Side-chain changes in a nanobody against the ribonuclease P protein

The starting design was a 114-residue nanobody set against the ribonuclease P protein component from Chitinophagaceae. All structures and binding effects described here were computed, not observed. Residues are numbered sequentially along each chain, not by an antibody scheme.

Target: MTAIKSPHSYGKKEKLKSRKQIGQLFSAGKTIVAFPLKAIYAWQQDAEETVQAGVTTSSRQFKKAVDRNRVKRILREAYRLNKPVLIESLQQKEKKLIIFFIFLGKELPVFEEVNDKMKYVLGKLVKEVVKISADETTATGT

Starting design: QVQLVESGGGLVQAGGSLRLSCAASGSDSDFIFEGWYRQAPGKQRELVAAIISEELILYADSVKGRFTLSRDNAKNTVYLQMNSLKPEDTAVYYCNVNGEGNYWGQGTQVTVSS

Predicted structure:
Amino acid sequence: MTAIKSPHSYGKKEKLKSRKQIGQLFSAGKTIVAFPLKAIYAWQQDAEETVQAGVTTSSRQFKKAVDRNRVKRILREAYRLNKPVLIESLQQKEKKLIIFFIFLGKELPVFEEVNDKMKYVLGKLVKEVVKISADETTATGT
Amino acid sequence: QVQLVESGGGLVQAGGSLRLSCAASGSDSDFIFEGWYRQAPGKQRELVAAIISEELILYADSVKGRFTLSRDNAKNTVYLQMNSLKPEDTAVYYCNVNGEGNYWGQGTQVTVSS
């Protein structure tokens, strides 16, 4: 019934757009840092998709729009290629999250550098997903 | 690493205006997110307005057309111009900046009397 999606797609519904969700993330979201990549995330069962993700970088470090857009494309590509394990883990646990990826570097990155950090960040998230389900299963043990 | 100094709050009659300022100083002042939240008694803190990456400006629906967020890059200061104030805007307003680190101001009271 839902639209069929490639495991590597990154469609409009998967993009983080809500002002309320963005405000929630920047005020109280949980953080994973693997410089030059920072991720801020929060659990959001009201989300339209298993993960809604956004990307950004500093306008002060990258004055030209073409450079900022290149950084954003590298972030999106790295996310798109590495997200399947996270999405599968979330679906198995019936959890949804919103996440924002921020590039903190001062120079244009190469894809491989960002990709390595994305794998690390998403791997840490998968561990958090598994941990939440174990905690819920043992809730009666107080 | 970052200090935020908020100013501009106070008491004002409905229909009036106030301008809040948030000046940032310190070694980690390249922010991705800069904005204002508010919290009224008995309510959850909510986003009022924010600038993300100096490209995207967000406003809460309740303040669109009345509030304007702006930035002075030379002073590293974010301003919230609040016009046509209503009693419902009464709250503590908090400056928030986020980048490498996440920093909050102390809060400034805005009170709008009818």
């Amino acid at each position: 019934m839902t639209a069929i999606k490639s495991p590597h797609s990154y469609g409009k519904k998967e993009k983080l757009k809500s002002r309320k969700q963005i405000g929630q993330l920047f005020s109280a979201g949980k953080t994973i840092v693997a410089f030059p990549l920072k991720a801020i995330y929060a659990w959001q069962q009201d989300a339209e998709e298993t993960v809604q993700a956004g990307v950004t970088t500093s306008s002060r470090q990258f004055k030209k729009a073409v450079d900022r857009n290149r950084v954003k494309r590298i972030l999106r590509e790295a996310y798109r290629l590495n997200k399947p394990v996270l999405i599968e883990s979330l679906q198995q646990k019936e959890k949804k999250l919103i996440i924002f990826f921020i590039f903190l570097g001062k120079e244009l990155p190469v894809f491989e550098e960002v990709n390595d950090k994305m794998k690390y960040v998403l791997g840490k998230l998968v561990k958090e997903v598994v941990k939440i389900s174990a905690d819920e299963t043992t809730a009666t043990g107080t | 690493q970052v200090q935020l100094v908020e100013s501009g709050g106070g008491l004002v009659q409905a229909g009036g205006s106030l301008r809040l300022s948030c000046a940032a100083s310190g070694s980690d002042s390249d922010f991705i997110f800069e904005g204002w939240y508010r919290q009224a008694p008995g309510k959850q803190r909510e986003l009022v307005a924010a600038i993300i990456s100096e490209e995207l400006i967000l406003y809460a629906d309740s303040v669109k057309g009345r509030f304007t967020l702006s930035r002075d890059n030379a002073k590293n200061t974010v301003y919230l111009q609040m016009n046509s104030l209503k009693p419902e805007d009464t709250a503590v307003y908090y400056c928030n900046v986020n980048g490498e680190g996440n920093y909050w101001g102390q809060g400034t009271q805005v009170t709008v009397s009818s």

The nanobody's CDR1 lay along target residues T56 to Q61. CDR2 reached from the target's R19 and I22 to its R68 and K72, and CDR3 met target F26, K38 and L104. Framework residues Y37, L47 and W104 covered the target helix carrying G23 and S27.

The first variant combined the binder changes E54→Q and N98→W, and predicted affinity fell. In CDR2, E54 had formed a salt bridge with target R60, while N98 in CDR3 had touched target F26 and hydrogen-bonded to K38. Lost charge or added bulk could have been responsible, but the variant could not be placed reliably.

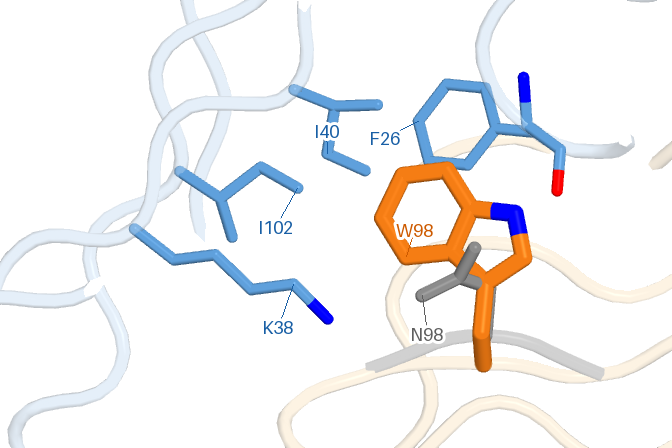
N98→W laid onto the earlier pose near target F26 and K38, with the old side chain gray, the new one orange and target residues blue. Throughout, dashed lines are the polar contacts of just the one model drawn; the text goes by what most predictions agree on, which may be fewer bonds.

D30→E, S53→F and E100→S together were predicted to weaken binding. Binder D30 had hydrogen-bonded to target S58 and Q61, S53 to the T56–S59 stretch, and the E100 backbone to K38. Phenylalanine cannot replace serine's hydroxyl, though an uncertain pose left the cause open.

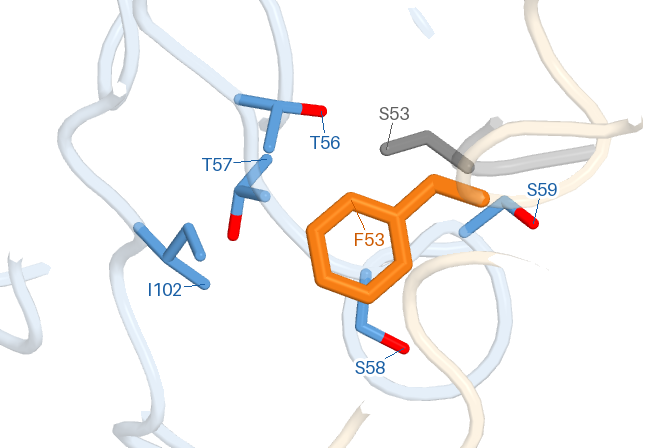
S53→F beside target T56 to S59.

With I32→L, E34→Q and E54→D, predicted affinity was lower, again without a dependable pose. CDR1's I32 had rested against target T56, T57, S58 and I102, whereas E34 had no steady partner. Leucine branches farther from the backbone and may have fitted differently, but its effect was not isolated.

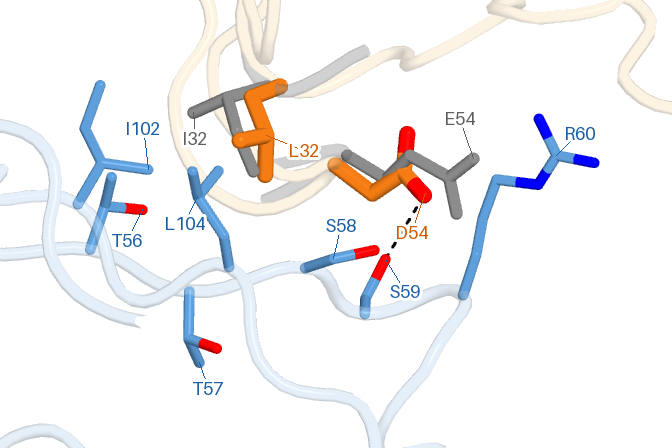
I32→L and E54→D near target T56 to R60 and I102.

E54→D alone left predicted affinity about the same. The shorter acid kept the salt bridge to target R60 and hydrogen-bonded to S59. Elsewhere, binder Y37 reached target F26, and binder D61 lost its bridge to R19. The starting sequence remained the working design.

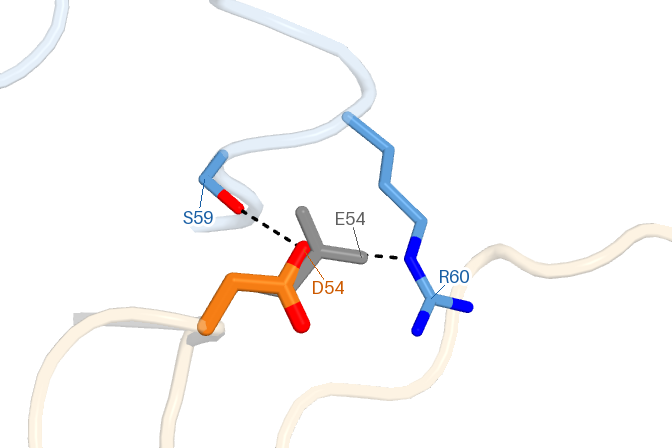
E54→D beside target S59 and R60.

For S29→D, I32→V and E54→D, predicted affinity increased. The smaller V32 kept isoleucine's partners, D29 only grazed target R60 where the serine backbone had bonded to it, and framework N76 gained a hydrogen bond to R60. D54 contacted target S59 without the R60 bridge. Since E54→D had been neutral alone, the benefit probably involved the CDR1 changes. All three entered the working design.

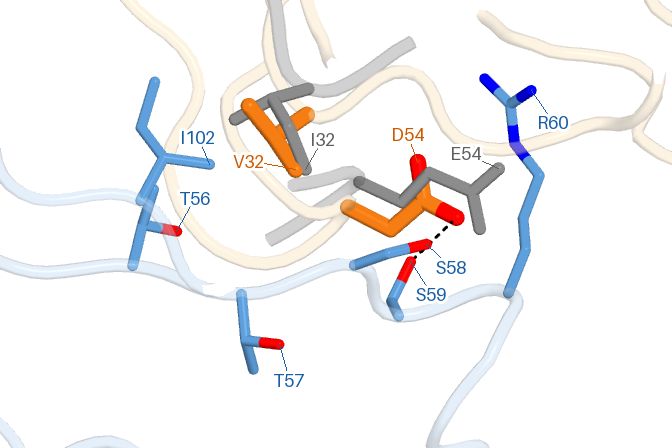
I32→V and E54→D near target T56 to R60 and I102.

L58→W was predicted to impair binding severely. This CDR2 leucine had lain against R19 and I22 on a target helix. The model could not settle the variant's position, so crowding by the large ring was only a plausible explanation.

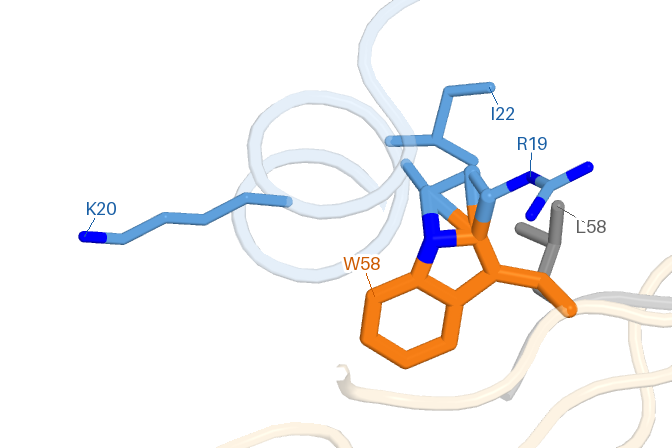
L58→W beside target R19, K20 and I22.

Predicted affinity fell steeply with G99→N and N102→I, both in CDR3. The G99 backbone had hydrogen-bonded to target K38, and N102 had only brushed F26. Glycine allows backbone shapes that other residues resist, which may have mattered, but no trustworthy pose emerged and neither change was tested alone.

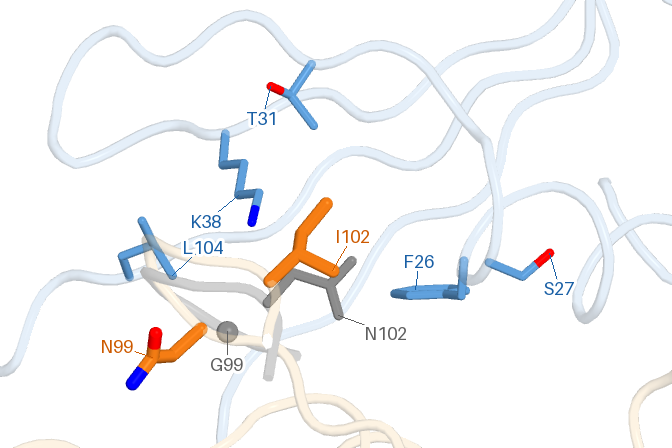
G99→N and N102→I near target F26, K38 and L104.

With D28→T and E100→Y, predicted affinity rose sharply. T28 gave up a salt bridge to target K106 and lightly touched R60. Y100 kept the contact with target L104, added F35 and bonded to K38 through its backbone. The backbones of binder D29 and F31 gained hydrogen bonds to target S58, while S53 lost its bond to T56. A better-seated CDR1 or an uncharged residue beside the greasy L104 could have helped. Both changes joined the working design.

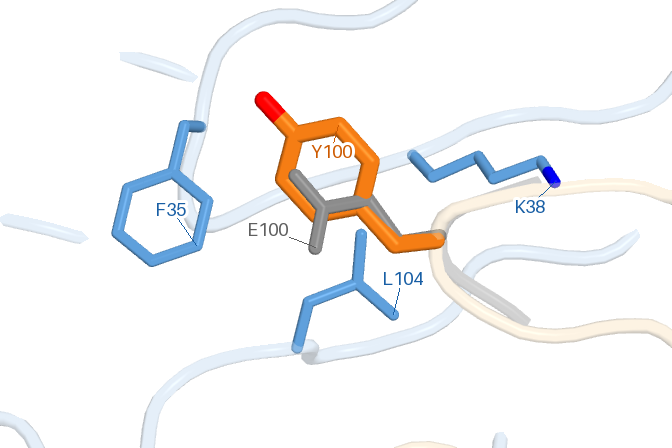
E100→Y beside target F35, K38 and L104.

Y100→N lowered predicted affinity. Asparagine kept the target K38 and L104 contacts but no longer reached F35. That loss might have mattered, or a polar amide might simply have suited this nonpolar patch poorly.

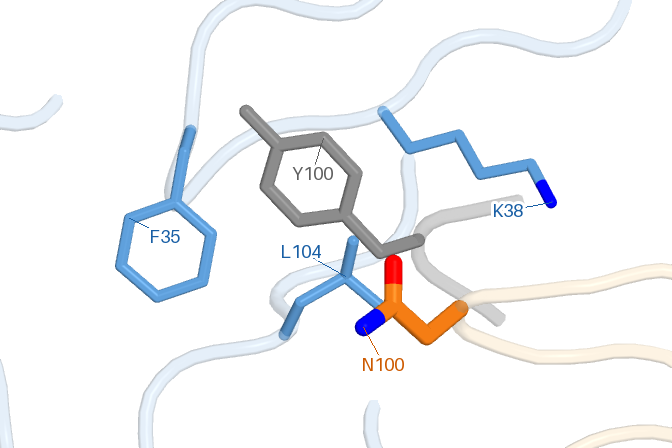
Y100→N beside target F35, K38 and L104.

The pair V32→A and S53→Q was predicted to weaken binding greatly. Alanine retained target I102 but let go of T56, T57 and S58. Glutamine leaned on target T57 and R68 in place of serine's hydrogen bonds to the T57 and S59 backbone. Binder D29 and D54 also lost bonds to this loop, suggesting that the pair loosened the fit along it.

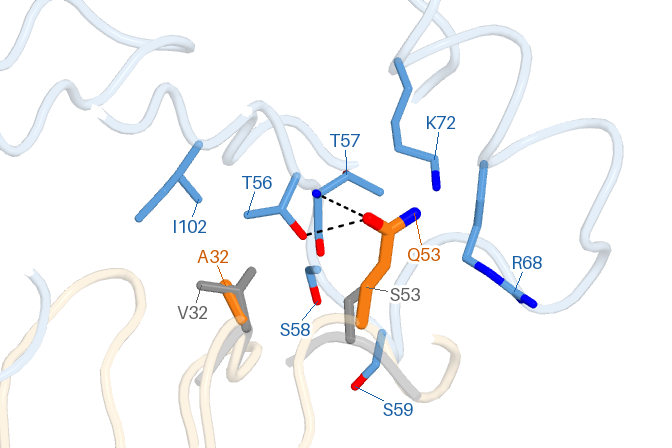
V32→A and S53→Q near target T56 to S59, R68 and I102.

Predicted affinity decreased with E34→M. In the working design, this CDR1 glutamate had by then formed a salt bridge with target R60. Methionine found no steady partner, and binder F31 lost its contacts with S58 and R60. The acid probably held the arginine where CDR1 could engage it.

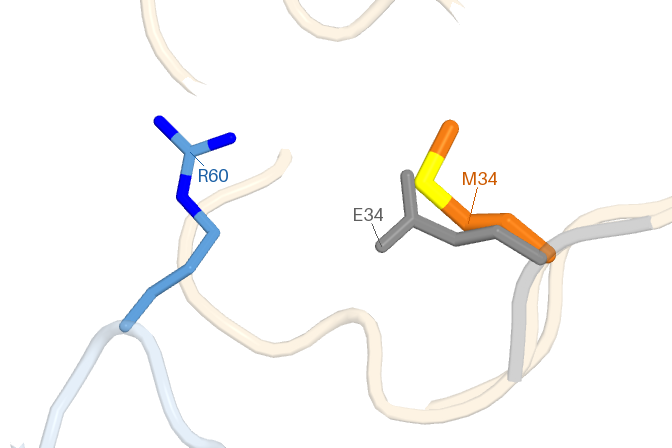
E34→M beside target R60.

After L56→K in CDR2, predicted affinity was much higher. Neither side chain made steady contact with the target. Nearby, binder I52 settled against target F26 and F100, S53 traded its bonds to the T57 and S59 backbone for one to K72, and D54 released S59. A shift of CDR2 may have been responsible, though the contacts did not show why lysine would cause it. K56 became part of the working design.

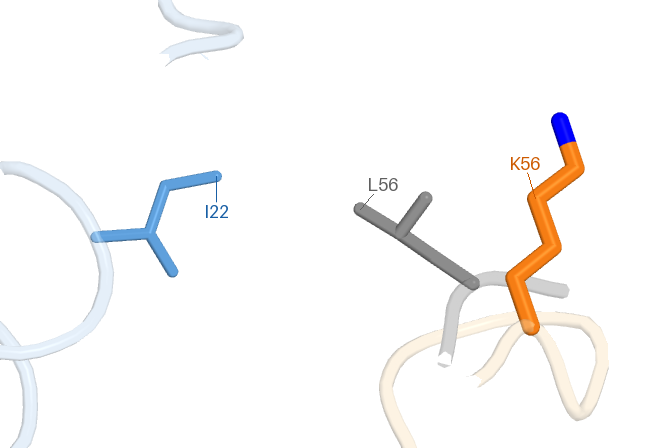
L56→K with target I22.

T28→V with Y100→F made little difference to predicted affinity. Valine still lay against target R60 without threonine's hydrogen bond, and phenylalanine kept all of tyrosine's contacts. Neither hydroxyl appeared essential, and the working design stayed as it was.

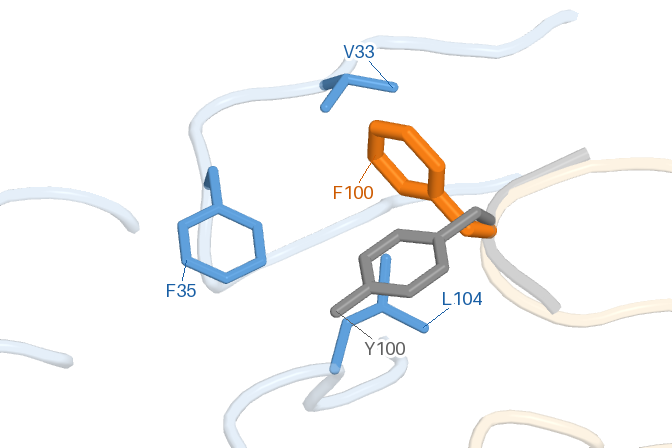
Y100→F beside target V33, F35 and L104.

E34→M, now in the presence of K56, was again predicted to impair binding. The bridge to target R60 disappeared, along with the contacts binder T28 and F31 made with that arginine, and I52 slipped off target F26. This repetition supported an organizing role for the acid.

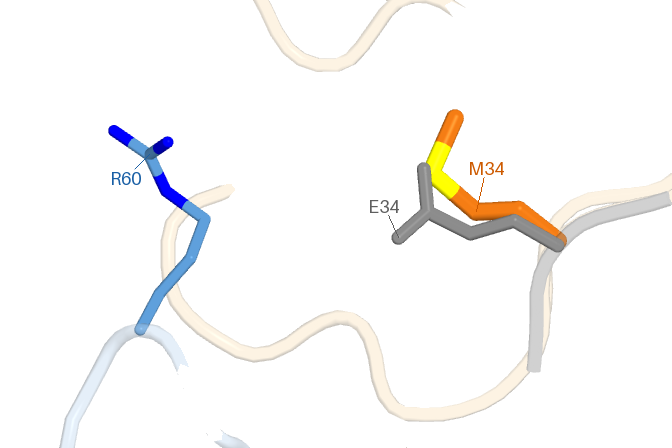
E34→M with target R60.

Y100→A left predicted affinity essentially unchanged, and Y100 was kept. Alanine lost target F35 but preserved the L104 contact and the backbone bond to K38. The ring was thus apparently dispensable here, so asparagine's earlier penalty more likely came from its own chemistry than from missing F35.

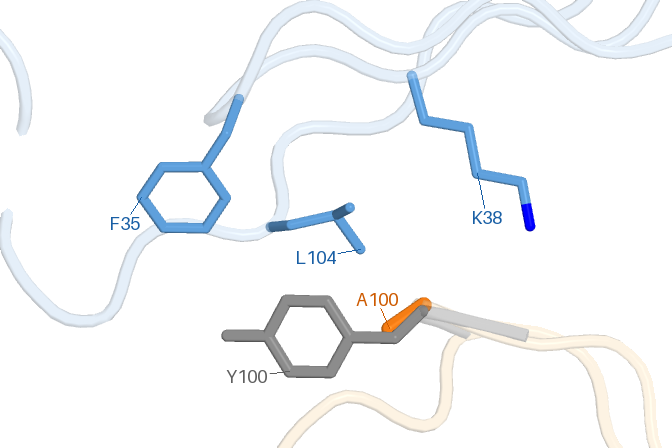
Y100→A beside target F35, K38 and L104.

Predicted affinity fell with T28→I, S53→N and Y100→V. Isoleucine barely reached target R60, asparagine bonded to T56 instead of K72, and valine kept the same partners as alanine had. Given the tolerance for alanine at 100, positions 28 and 53 were the likelier sources of the decline.

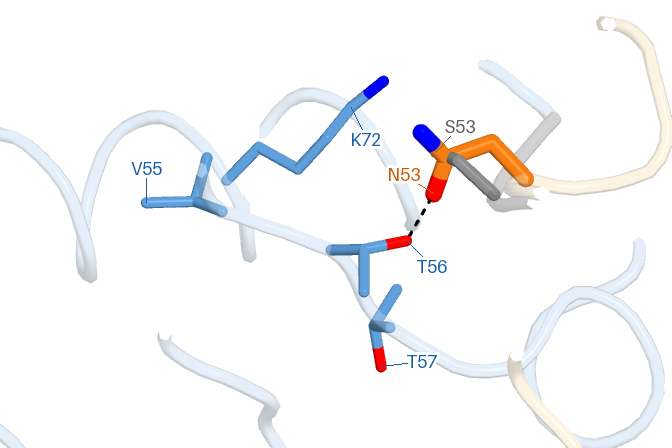
S53→N near target T56, T57 and K72.

F33→L, I52→S and L58→Y were predicted to weaken binding substantially. L33 still touched target F26, and Y58 still met R19 and I22, but S52 lost isoleucine's hold on F26 and F100. Removing that hydrophobic contact was a likely cost, although the other changes may have contributed.

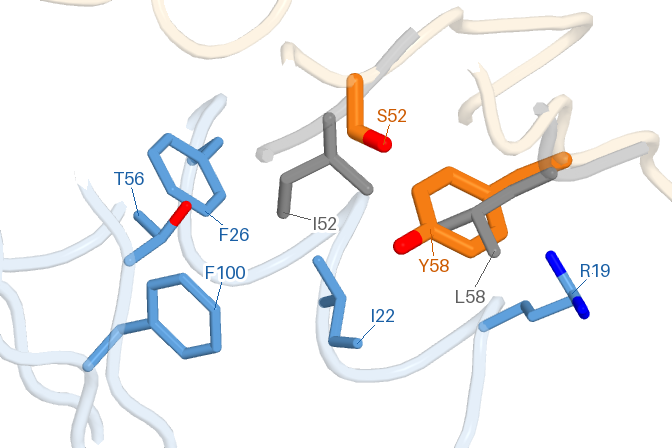
I52→S and L58→Y near target R19, I22, F26 and F100.

The best design overall was the working design reached with L56→K, which also carried D28→T, S29→D, I32→V, E54→D and E100→Y. Its predicted affinity was far higher than the start's, and its interface was modelled with confidence.

Final design: QVQLVESGGGLVQAGGSLRLSCAASGSTDDFVFEGWYRQAPGKQRELVAAIISDEKILYADSVKGRFTLSRDNAKNTVYLQMNSLKPEDTAVYYCNVNGYGNYWGQGTQVTVSS

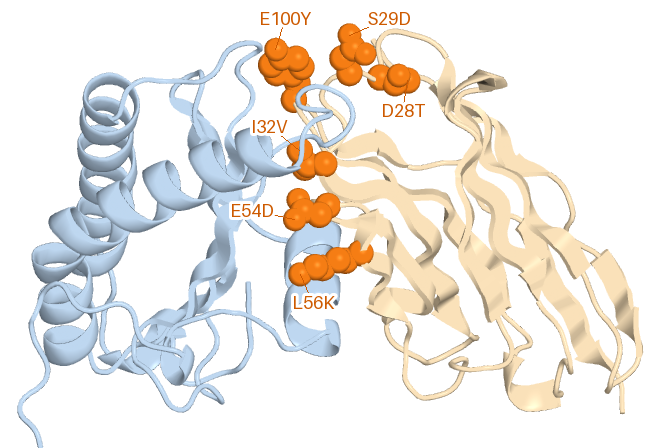
The final complex, with the target pale blue, the binder pale orange and side chains that differ from the start as orange spheres.

For this target, the predictions favor moderate-sized hydrophobic side chains on its nonpolar patches: binder V32 against target T56–S58 and I102, I52 against F26 and F100, and L58 against R19 and I22. Binder F33 and N98 also cover F26, while Y37, L47 and W104 hold the helix at G23 and S27. The target's basic residues are met by acids, with the clearest evidence for E34 at R60; D54 pairs with R68 and K72, and D61 with R19. Lysine is favored over leucine at binder 56, apparently indirectly. Target K38 is held by N98 and the backbone of G99 and residue 100, where tyrosine, phenylalanine or alanine serves.

The predictions argue against methionine at binder 34, tryptophan at 58 and asparagine at 100. More tentatively, since these changes came only in combinations, they discourage enlarging S53, replacing G99, or shrinking V32 or I52.